The target is a bacterial DUF2188 domain-containing protein.

Target sequence: MPYEVYLYSIPKVSDDGKQSIPGPDSKRQEFASVDQARSFVNENKDKYDRIVLMESGGDGQKVVERYVDGNQA

Starting nanobody, numbered sequentially rather than by an antibody scheme: QVQLQESGGGLVQAGGSLRLSCAASGTIYSILEMGWYRQAPGKEREFVAAIEDSGRTYYADSVKGRFTISRDNAKNTVYLQMNSLKPEDTAVYYCAVELRRSPGGPSYFYWGQGTQVTVSS

Co-folded model of the target and the binder:
Amino acid sequence: MPYEVYLYSIPKVSDDGKQSIPGPDSKRQEFASVDQARSFVNENKDKYDRIVLMESGGDGQKVVERYVDGNQA
Amino acid sequence: QVQLQESGGGLVQAGGSLRLSCAASGTIYSILEMGWYRQAPGKEREFVAAIEDSGRTYYADSVKGRFTISRDNAKNTVYLQMNSLKPEDTAVYYCAVELRRSPGGPSYFYWGQGTQVTVSS
């Protein structure tokens, strides 16, 4: 599969700054096309704090898209 | 060409400590983020900790308070100090680095080959 998406959450800090609020477990998935990978990202970008869409294989995985807190960075 | 060299894994009793290291070398212009992921047999690879170039750190809930991530920018090296280890921490730990190889170019994500951490009860 030439495309890979990693999704992970960073524990949120409560409004008073004293509690850690957990998010969903990290996830990794491979896709045959960039369009399938983007659809998966769109389904999950509101659920995960960090999402990285990469090309698989070769010398390093080229980052195609990166999302921070639901916004493309 | 970028290479990641991981070290520091091994066998340790519950309650013990280990320190993982991962050095990045090769065609590196700037490092955006360094981190650690782990994979136990039969499970998905999961996020453990990351540190940005700004110094901001992030931890999975399962390790917060027990693990500390740090980096040495002069050596392009990330460390994971793992304290109060539990059998549930048993996994292959992978270093992961996001970096740019040239100014203005795209960023790339690199994975280490993994180092085994085994925590016995």

All structures and binding outcomes here are predictions, with no measurements behind them.

## F109L

The binder's Phe109, in CDR3, lay against target Met54 and shared a backbone hydrogen bond with target Gln61. The leucine variant ranked about level with the starting design and was set aside. Its pose was too uncertain to interpret.

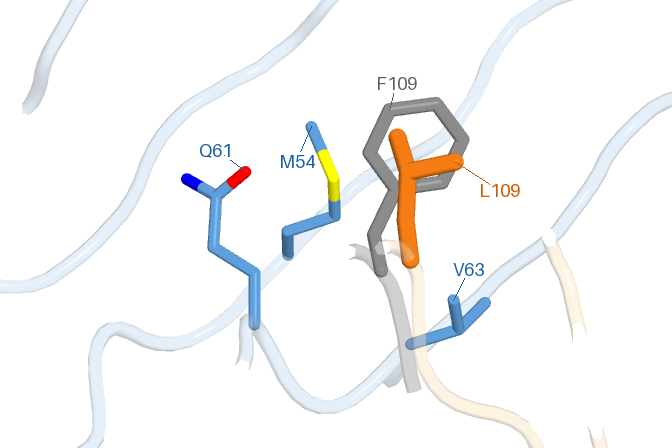
F109L near target Met54, Gln61 and Val63, with the old side chain gray, the new one orange and target residues blue. Dashes in these pictures mark polar contacts in a single prediction; some don't hold up in repeat predictions, and the text doesn't count them.

## S107R

In the same loop, Ser107 paired its backbone with that of target Val63. Arginine left the ranking essentially unchanged and was not kept. It preserved the pairing and leaned on Val63, but brought positive charge near target Arg66, effects that may have cancelled.

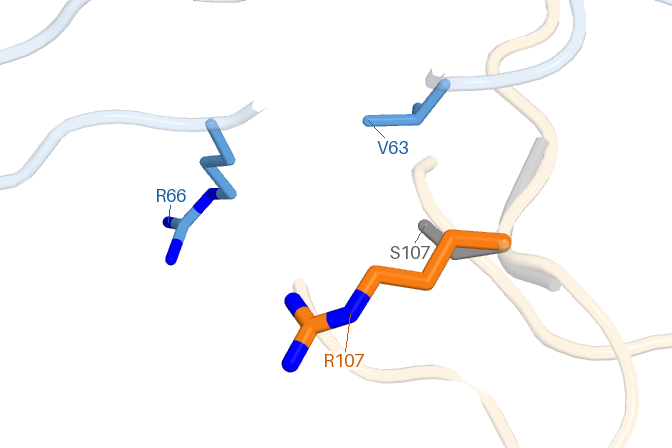
S107R beside target Val63 and Arg66.

## E98D/R101P/Y108D

In CDR3, Glu98 and Arg101 formed salt bridges with target Arg66 and Asp59, respectively, while Tyr108 covered target Gln61 and Lys62. This variant ranked worse and had no reliable pose. Shortening the acid, removing the positive charge or losing the ring could each have contributed.

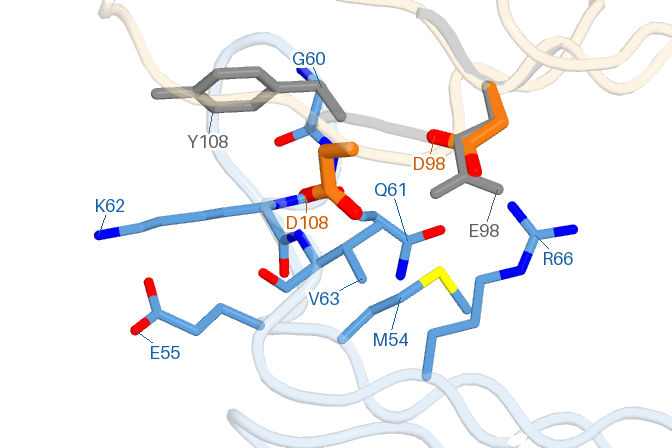
E98D and Y108D, overlaid on the earlier pose, near target Gln61, Lys62 and Arg66.

## E33S/Y58S/Y108N

Glu33 in CDR1 bonded to target Tyr8 and Arg66, Tyr58 in CDR2 met target Ile10 and Arg50, and Tyr108 lay over target Gln61 and Lys62. With all three replaced, the design ranked worse. Its placement was uncertain, but the smaller polar side chains probably offered too little packing surface.

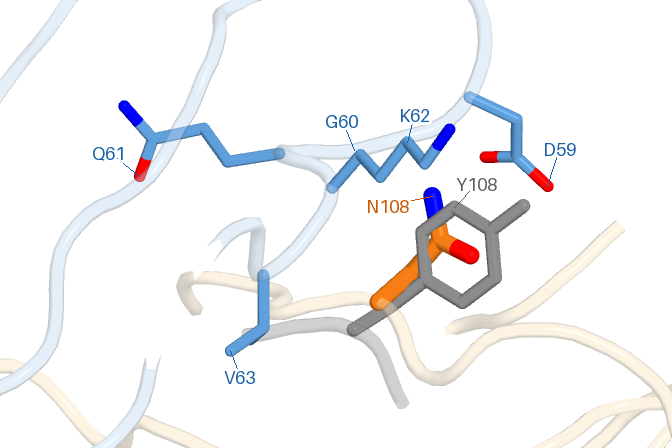
Y108N near target Gln61 and Lys62.

## F109V

Valine replaced the binder's phenylalanine beside target Met54. The variant ranked better and became the working design. Val109 retained the Met54 contact and the backbone bond to target Gln61, although the binder's Glu33 and Glu52 lost bonds to target Tyr8 and Arg50. Valine is compact and favors extended backbones, which may have suited pairing with a target strand.

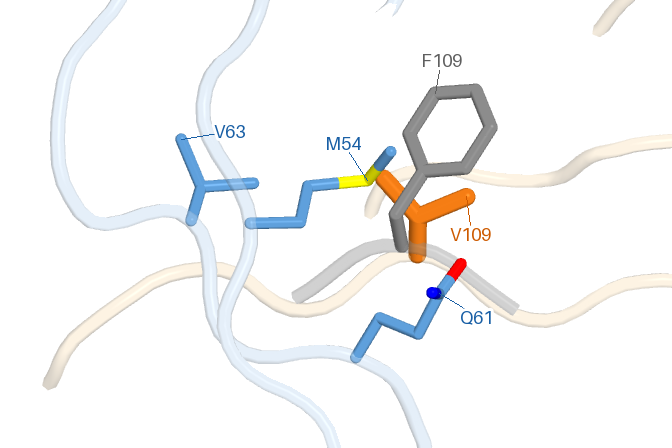
F109V among target Met54, Gln61 and Val63.

## E98D/Y108S/Y110E

Alongside Glu98, paired with target Arg66, and Tyr108, resting on target Gln61 and Lys62, this variant altered Tyr110, which hydrogen-bonded to target Asp59 and covered Gly60. It ranked far worse, and no dependable structure emerged. Stripping away both rings and putting an acid near Asp59 were plausible liabilities, as was shortening Glu98.

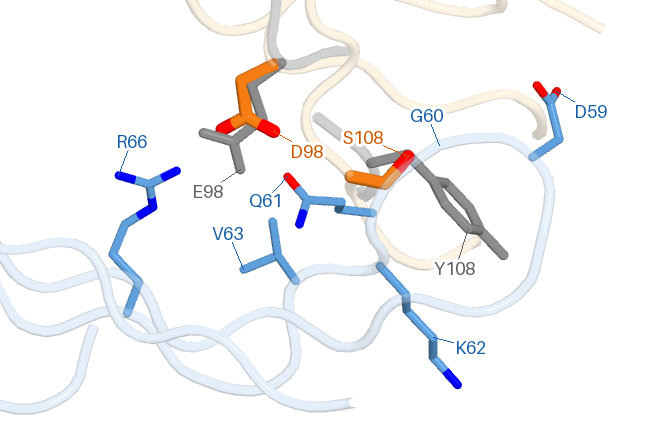
Y108S and E98D, overlaid on the earlier pose, near target Gln61, Lys62 and Arg66.

## Y58I

The binder's Tyr58 touched target Ile10 and hydrogen-bonded to target Arg50. Isoleucine made no appreciable difference to the ranking and was not adopted. It kept the Ile10 contact without the hydrogen bond, suggesting that the hydroxyl was dispensable.

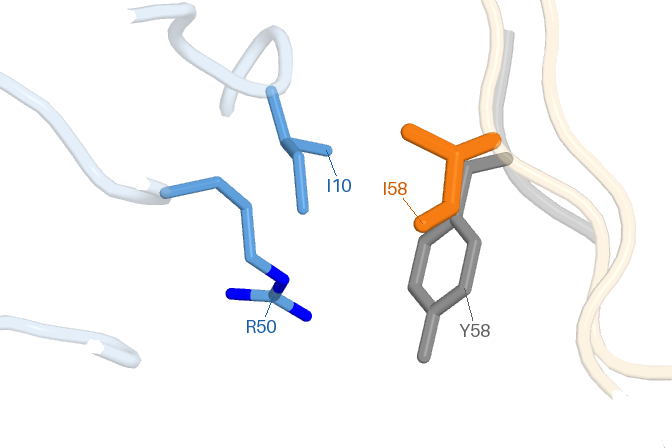
Y58I beside target Ile10 and Arg50.

## S107K

Lysine replaced Ser107, the backbone partner of target Val63. The variant ranked about the same, so the working design stood. Like arginine, lysine kept the pairing, rested on Val63 and approached the like-charged target Arg66. Binder Glu33 and Glu52 gained salt bridges to target Arg50 while other contacts disappeared, with no evident net benefit.

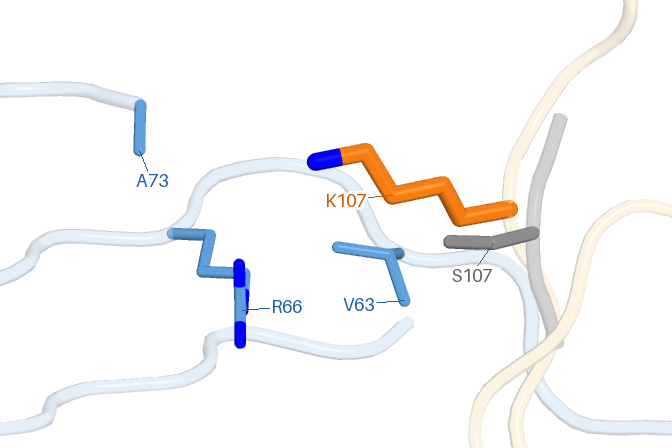
S107K near target Val63 and Arg66.

## Y58I/L99V/S107K

The replacements at Tyr58, beside target Ile10 and Arg50, and Ser107, beside target Val63, were combined with one at Leu99, a CDR3 residue without a persistent target contact. Together they ranked better, and all three were carried forward.

Ile58 now nestled against target Tyr8, Ile10 and Arg50, Lys107 lay along Val63, and binder Glu52 regained its bridge to Arg50. Val99 made no lasting contact either, though it might have influenced the loop's shape. Because L99V was never tried alone, the gain could not be assigned to one replacement.

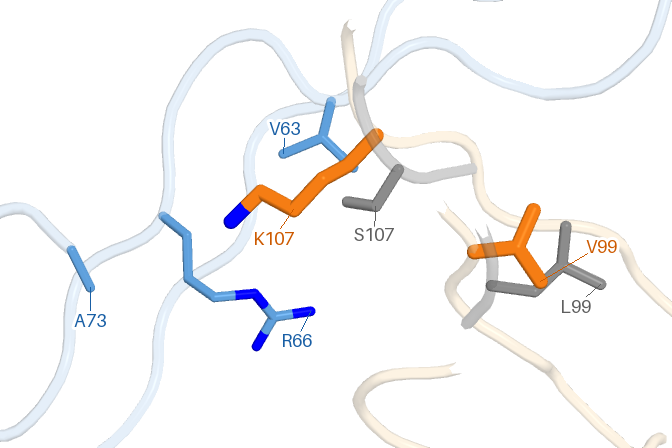
S107K and L99V with target Val63 and Arg66.

## V109I

The binder's Val109, against target Met54 and backbone-bonded to Gln61, was enlarged to isoleucine. The result ranked worse. Ile109 kept both interactions and also reached target Val63, while binder Ile58 lost contact with target Arg50. The extra carbon may have shifted the fit; an added contact did not ensure a better design.

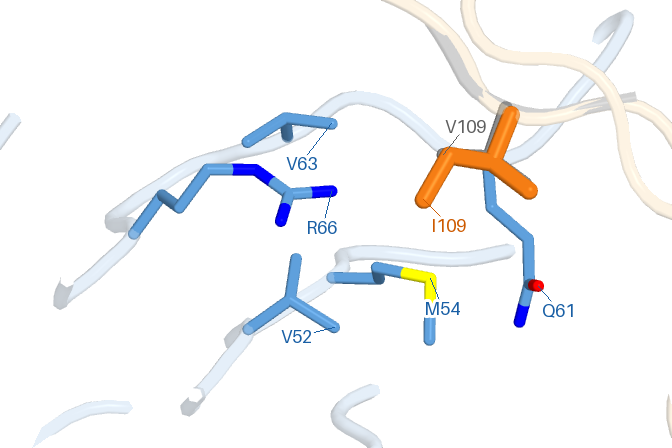
V109I among target Met54, Gln61 and Val63.

## E33L/V109N/Y110H

These replacements removed Glu33 from target Tyr8 and Arg66, Val109 from target Met54, and Tyr110 from target Asp59 and Gly60. The combination ranked far worse and could not be placed with confidence. A polar amide beside methionine was one possible mismatch, but the effects were inseparable.

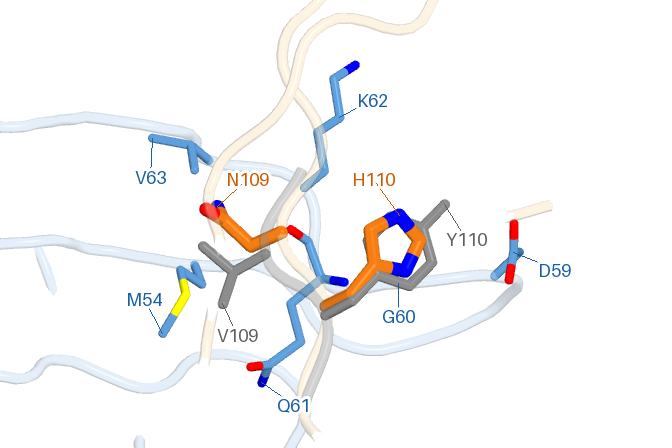
V109N and Y110H, overlaid on the earlier pose, near target Met54, Asp59 and Gly60.

## Y59R

The binder's Tyr59, in CDR2, only grazed target Ser9 and Pro11. With arginine there, the ranking held steady, and tyrosine was retained. Arg59 merely brushed Pro11, consistent with a peripheral position.

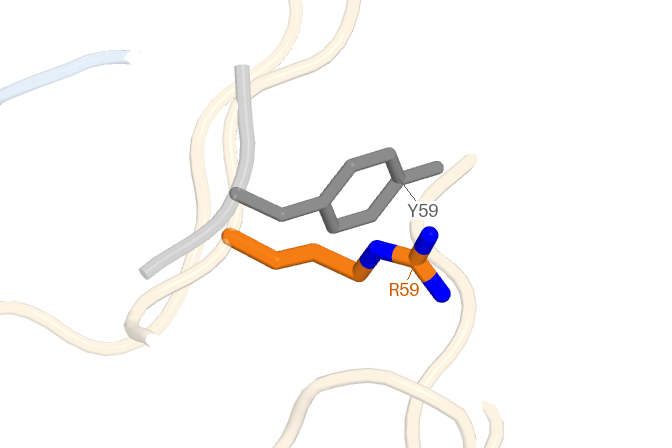
Y59R, with no target residue close enough to be drawn.

## E33N

The binder's Glu33 hydrogen-bonded to target Tyr8 and formed a salt bridge with target Arg66. Asparagine ranked better and entered the working design. It gave up both bonds and scarcely reached Arg66, while binder Lys107 no longer sat near that arginine. Relief of this repulsion, or avoiding the cost of partly burying an acid, might have outweighed the lost bonds.

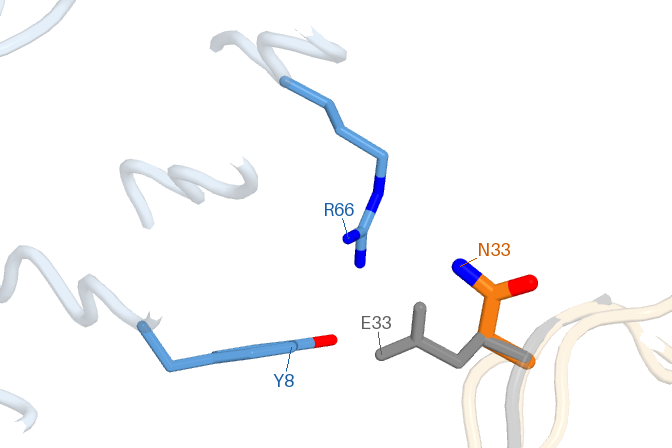
E33N near target Tyr8 and Arg66.

## I58Y

Tyrosine was restored in place of Ile58, which contacted target Tyr8, Ile10 and Arg50. This reversion ranked far worse. The ring recovered its hydrogen bond to Arg50 but missed Tyr8, and binder Lys107 again approached target Arg66. Since the two residues had earlier ranked alike, the preference for isoleucine apparently depended on the other replacements.

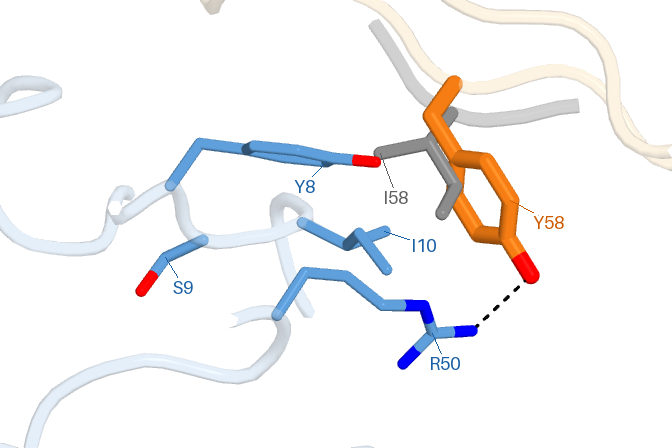
I58Y beside target Tyr8, Ile10 and Arg50.

## Y108R

Arginine took the place of the binder's Tyr108, whose ring lay across target Gln61 and Lys62. The variant ranked far worse, with no trustworthy pose. Trading a flat packing surface for a positive charge beside lysine was a likely cause, and every earlier variant lacking this tyrosine had also ranked lower.

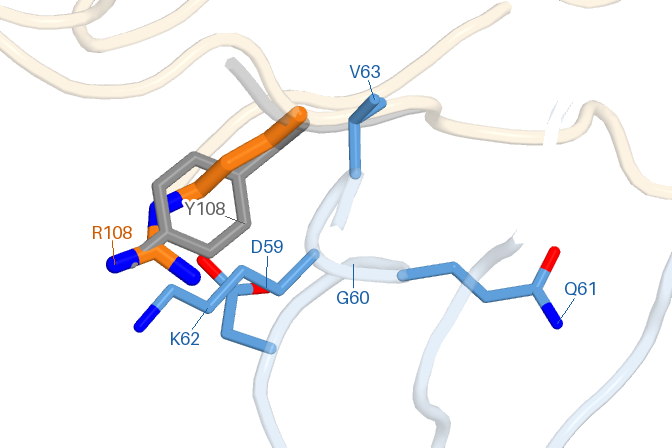
Y108R, overlaid on the earlier pose, near target Gln61 and Lys62.

## E98D

The binder's Glu98, salt-bridged to target Arg66, was shortened to aspartate, this time alone. Although the charge was unchanged, the design ranked far worse. Its pose was unresolved, but aspartate may have been too short to reach the arginine. This could also have contributed in both earlier variants containing E98D.

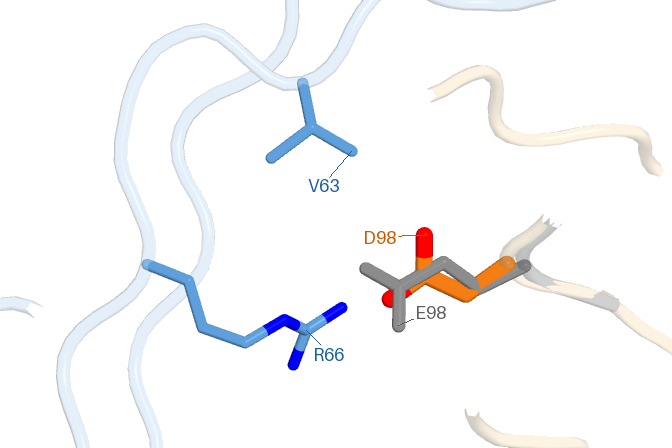
E98D, overlaid on the earlier pose, near target Val63 and Arg66.

## N33E/Y59M/Y110Q

Asn33 lay just within reach of target Arg66, Tyr59 skimmed target Ser9 and Pro11, and Tyr110 engaged target Asp59 and Gly60. Replacing them gave a variant that ranked far worse. Glu33 recovered its bonds to target Tyr8 and Arg66, but binder Lys107 returned near Arg66. Met59 remained peripheral, and Gln110 held no stable contact. Both undoing E33N and losing the Tyr110 ring probably contributed.

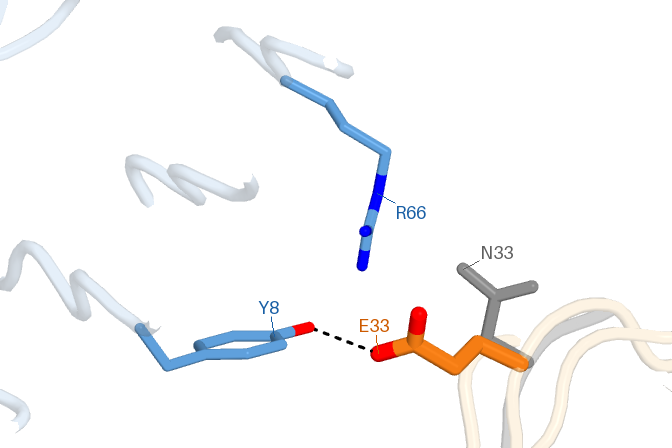
N33E near target Tyr8 and Arg66.

## I58R

The binder's Ile58, set against target Tyr8, Ile10 and Arg50, became arginine. This variant ranked far worse and yielded no credible pose. A long, charged side chain was presumably ill suited to a largely hydrophobic patch bordered by another arginine.

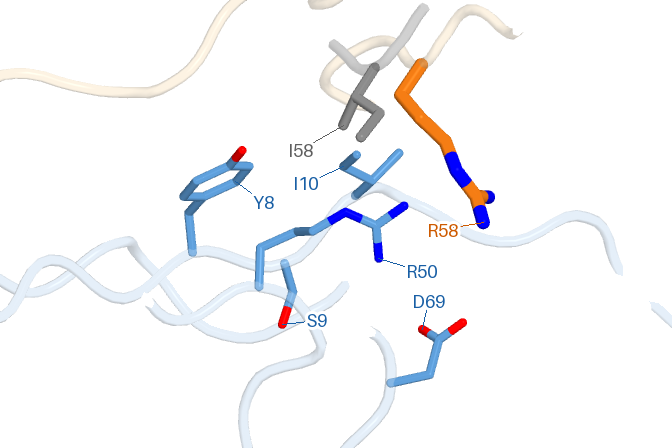
I58R near target Tyr8, Ile10 and Arg50.

## What the predictions favored

The best design carried E33N/Y58I/L99V/S107K/F109V and ranked far better than the start, with a moderately confident predicted interface.

Final sequence: QVQLQESGGGLVQAGGSLRLSCAASGTIYSILNMGWYRQAPGKEREFVAAIEDSGRTIYADSVKGRFTISRDNAKNTVYLQMNSLKPEDTAVYYCAVEVRRSPGGPKYVYWGQGTQVTVSS

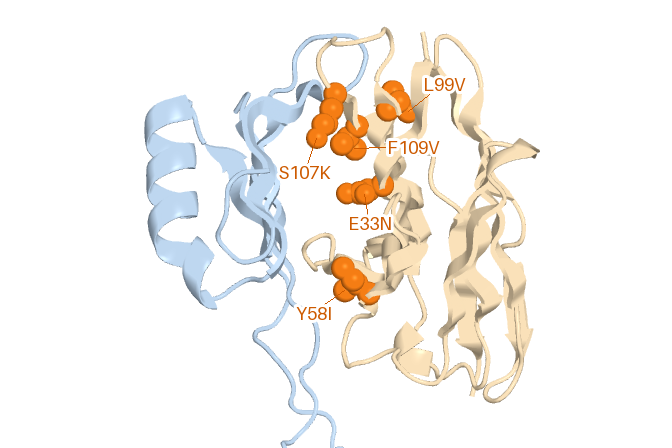
The final complex, with the target pale blue, the binder pale orange and side chains that differ from the start as orange spheres.

The predictions favored a CDR3 whose backbone paired with target Val63 and Gln61 through binder positions 107 and 109. Position 107 tolerated serine, arginine or lysine, whereas 109 did best with compact valine against target Met54. Glutamate at 98 reached target Arg66, and tyrosine at 108 covered Gln61 and Lys62. Tyr110 and Arg101 engaged target Asp59, although neither was replaced alone.

Outside CDR3, the final context favored isoleucine at 58 against target Tyr8, Ile10 and Arg50, and neutral asparagine over glutamate at 33. Binder Glu52 paired with Arg50, and framework Phe47 and Trp111 rested on target Tyr8 and Tyr6, respectively, but these went untested.

The predictions argued against shortening the binder's Glu98, enlarging Val109, removing the tyrosine at 108 or 110, and placing arginine at 58 or 108, next to the target's own positive charges.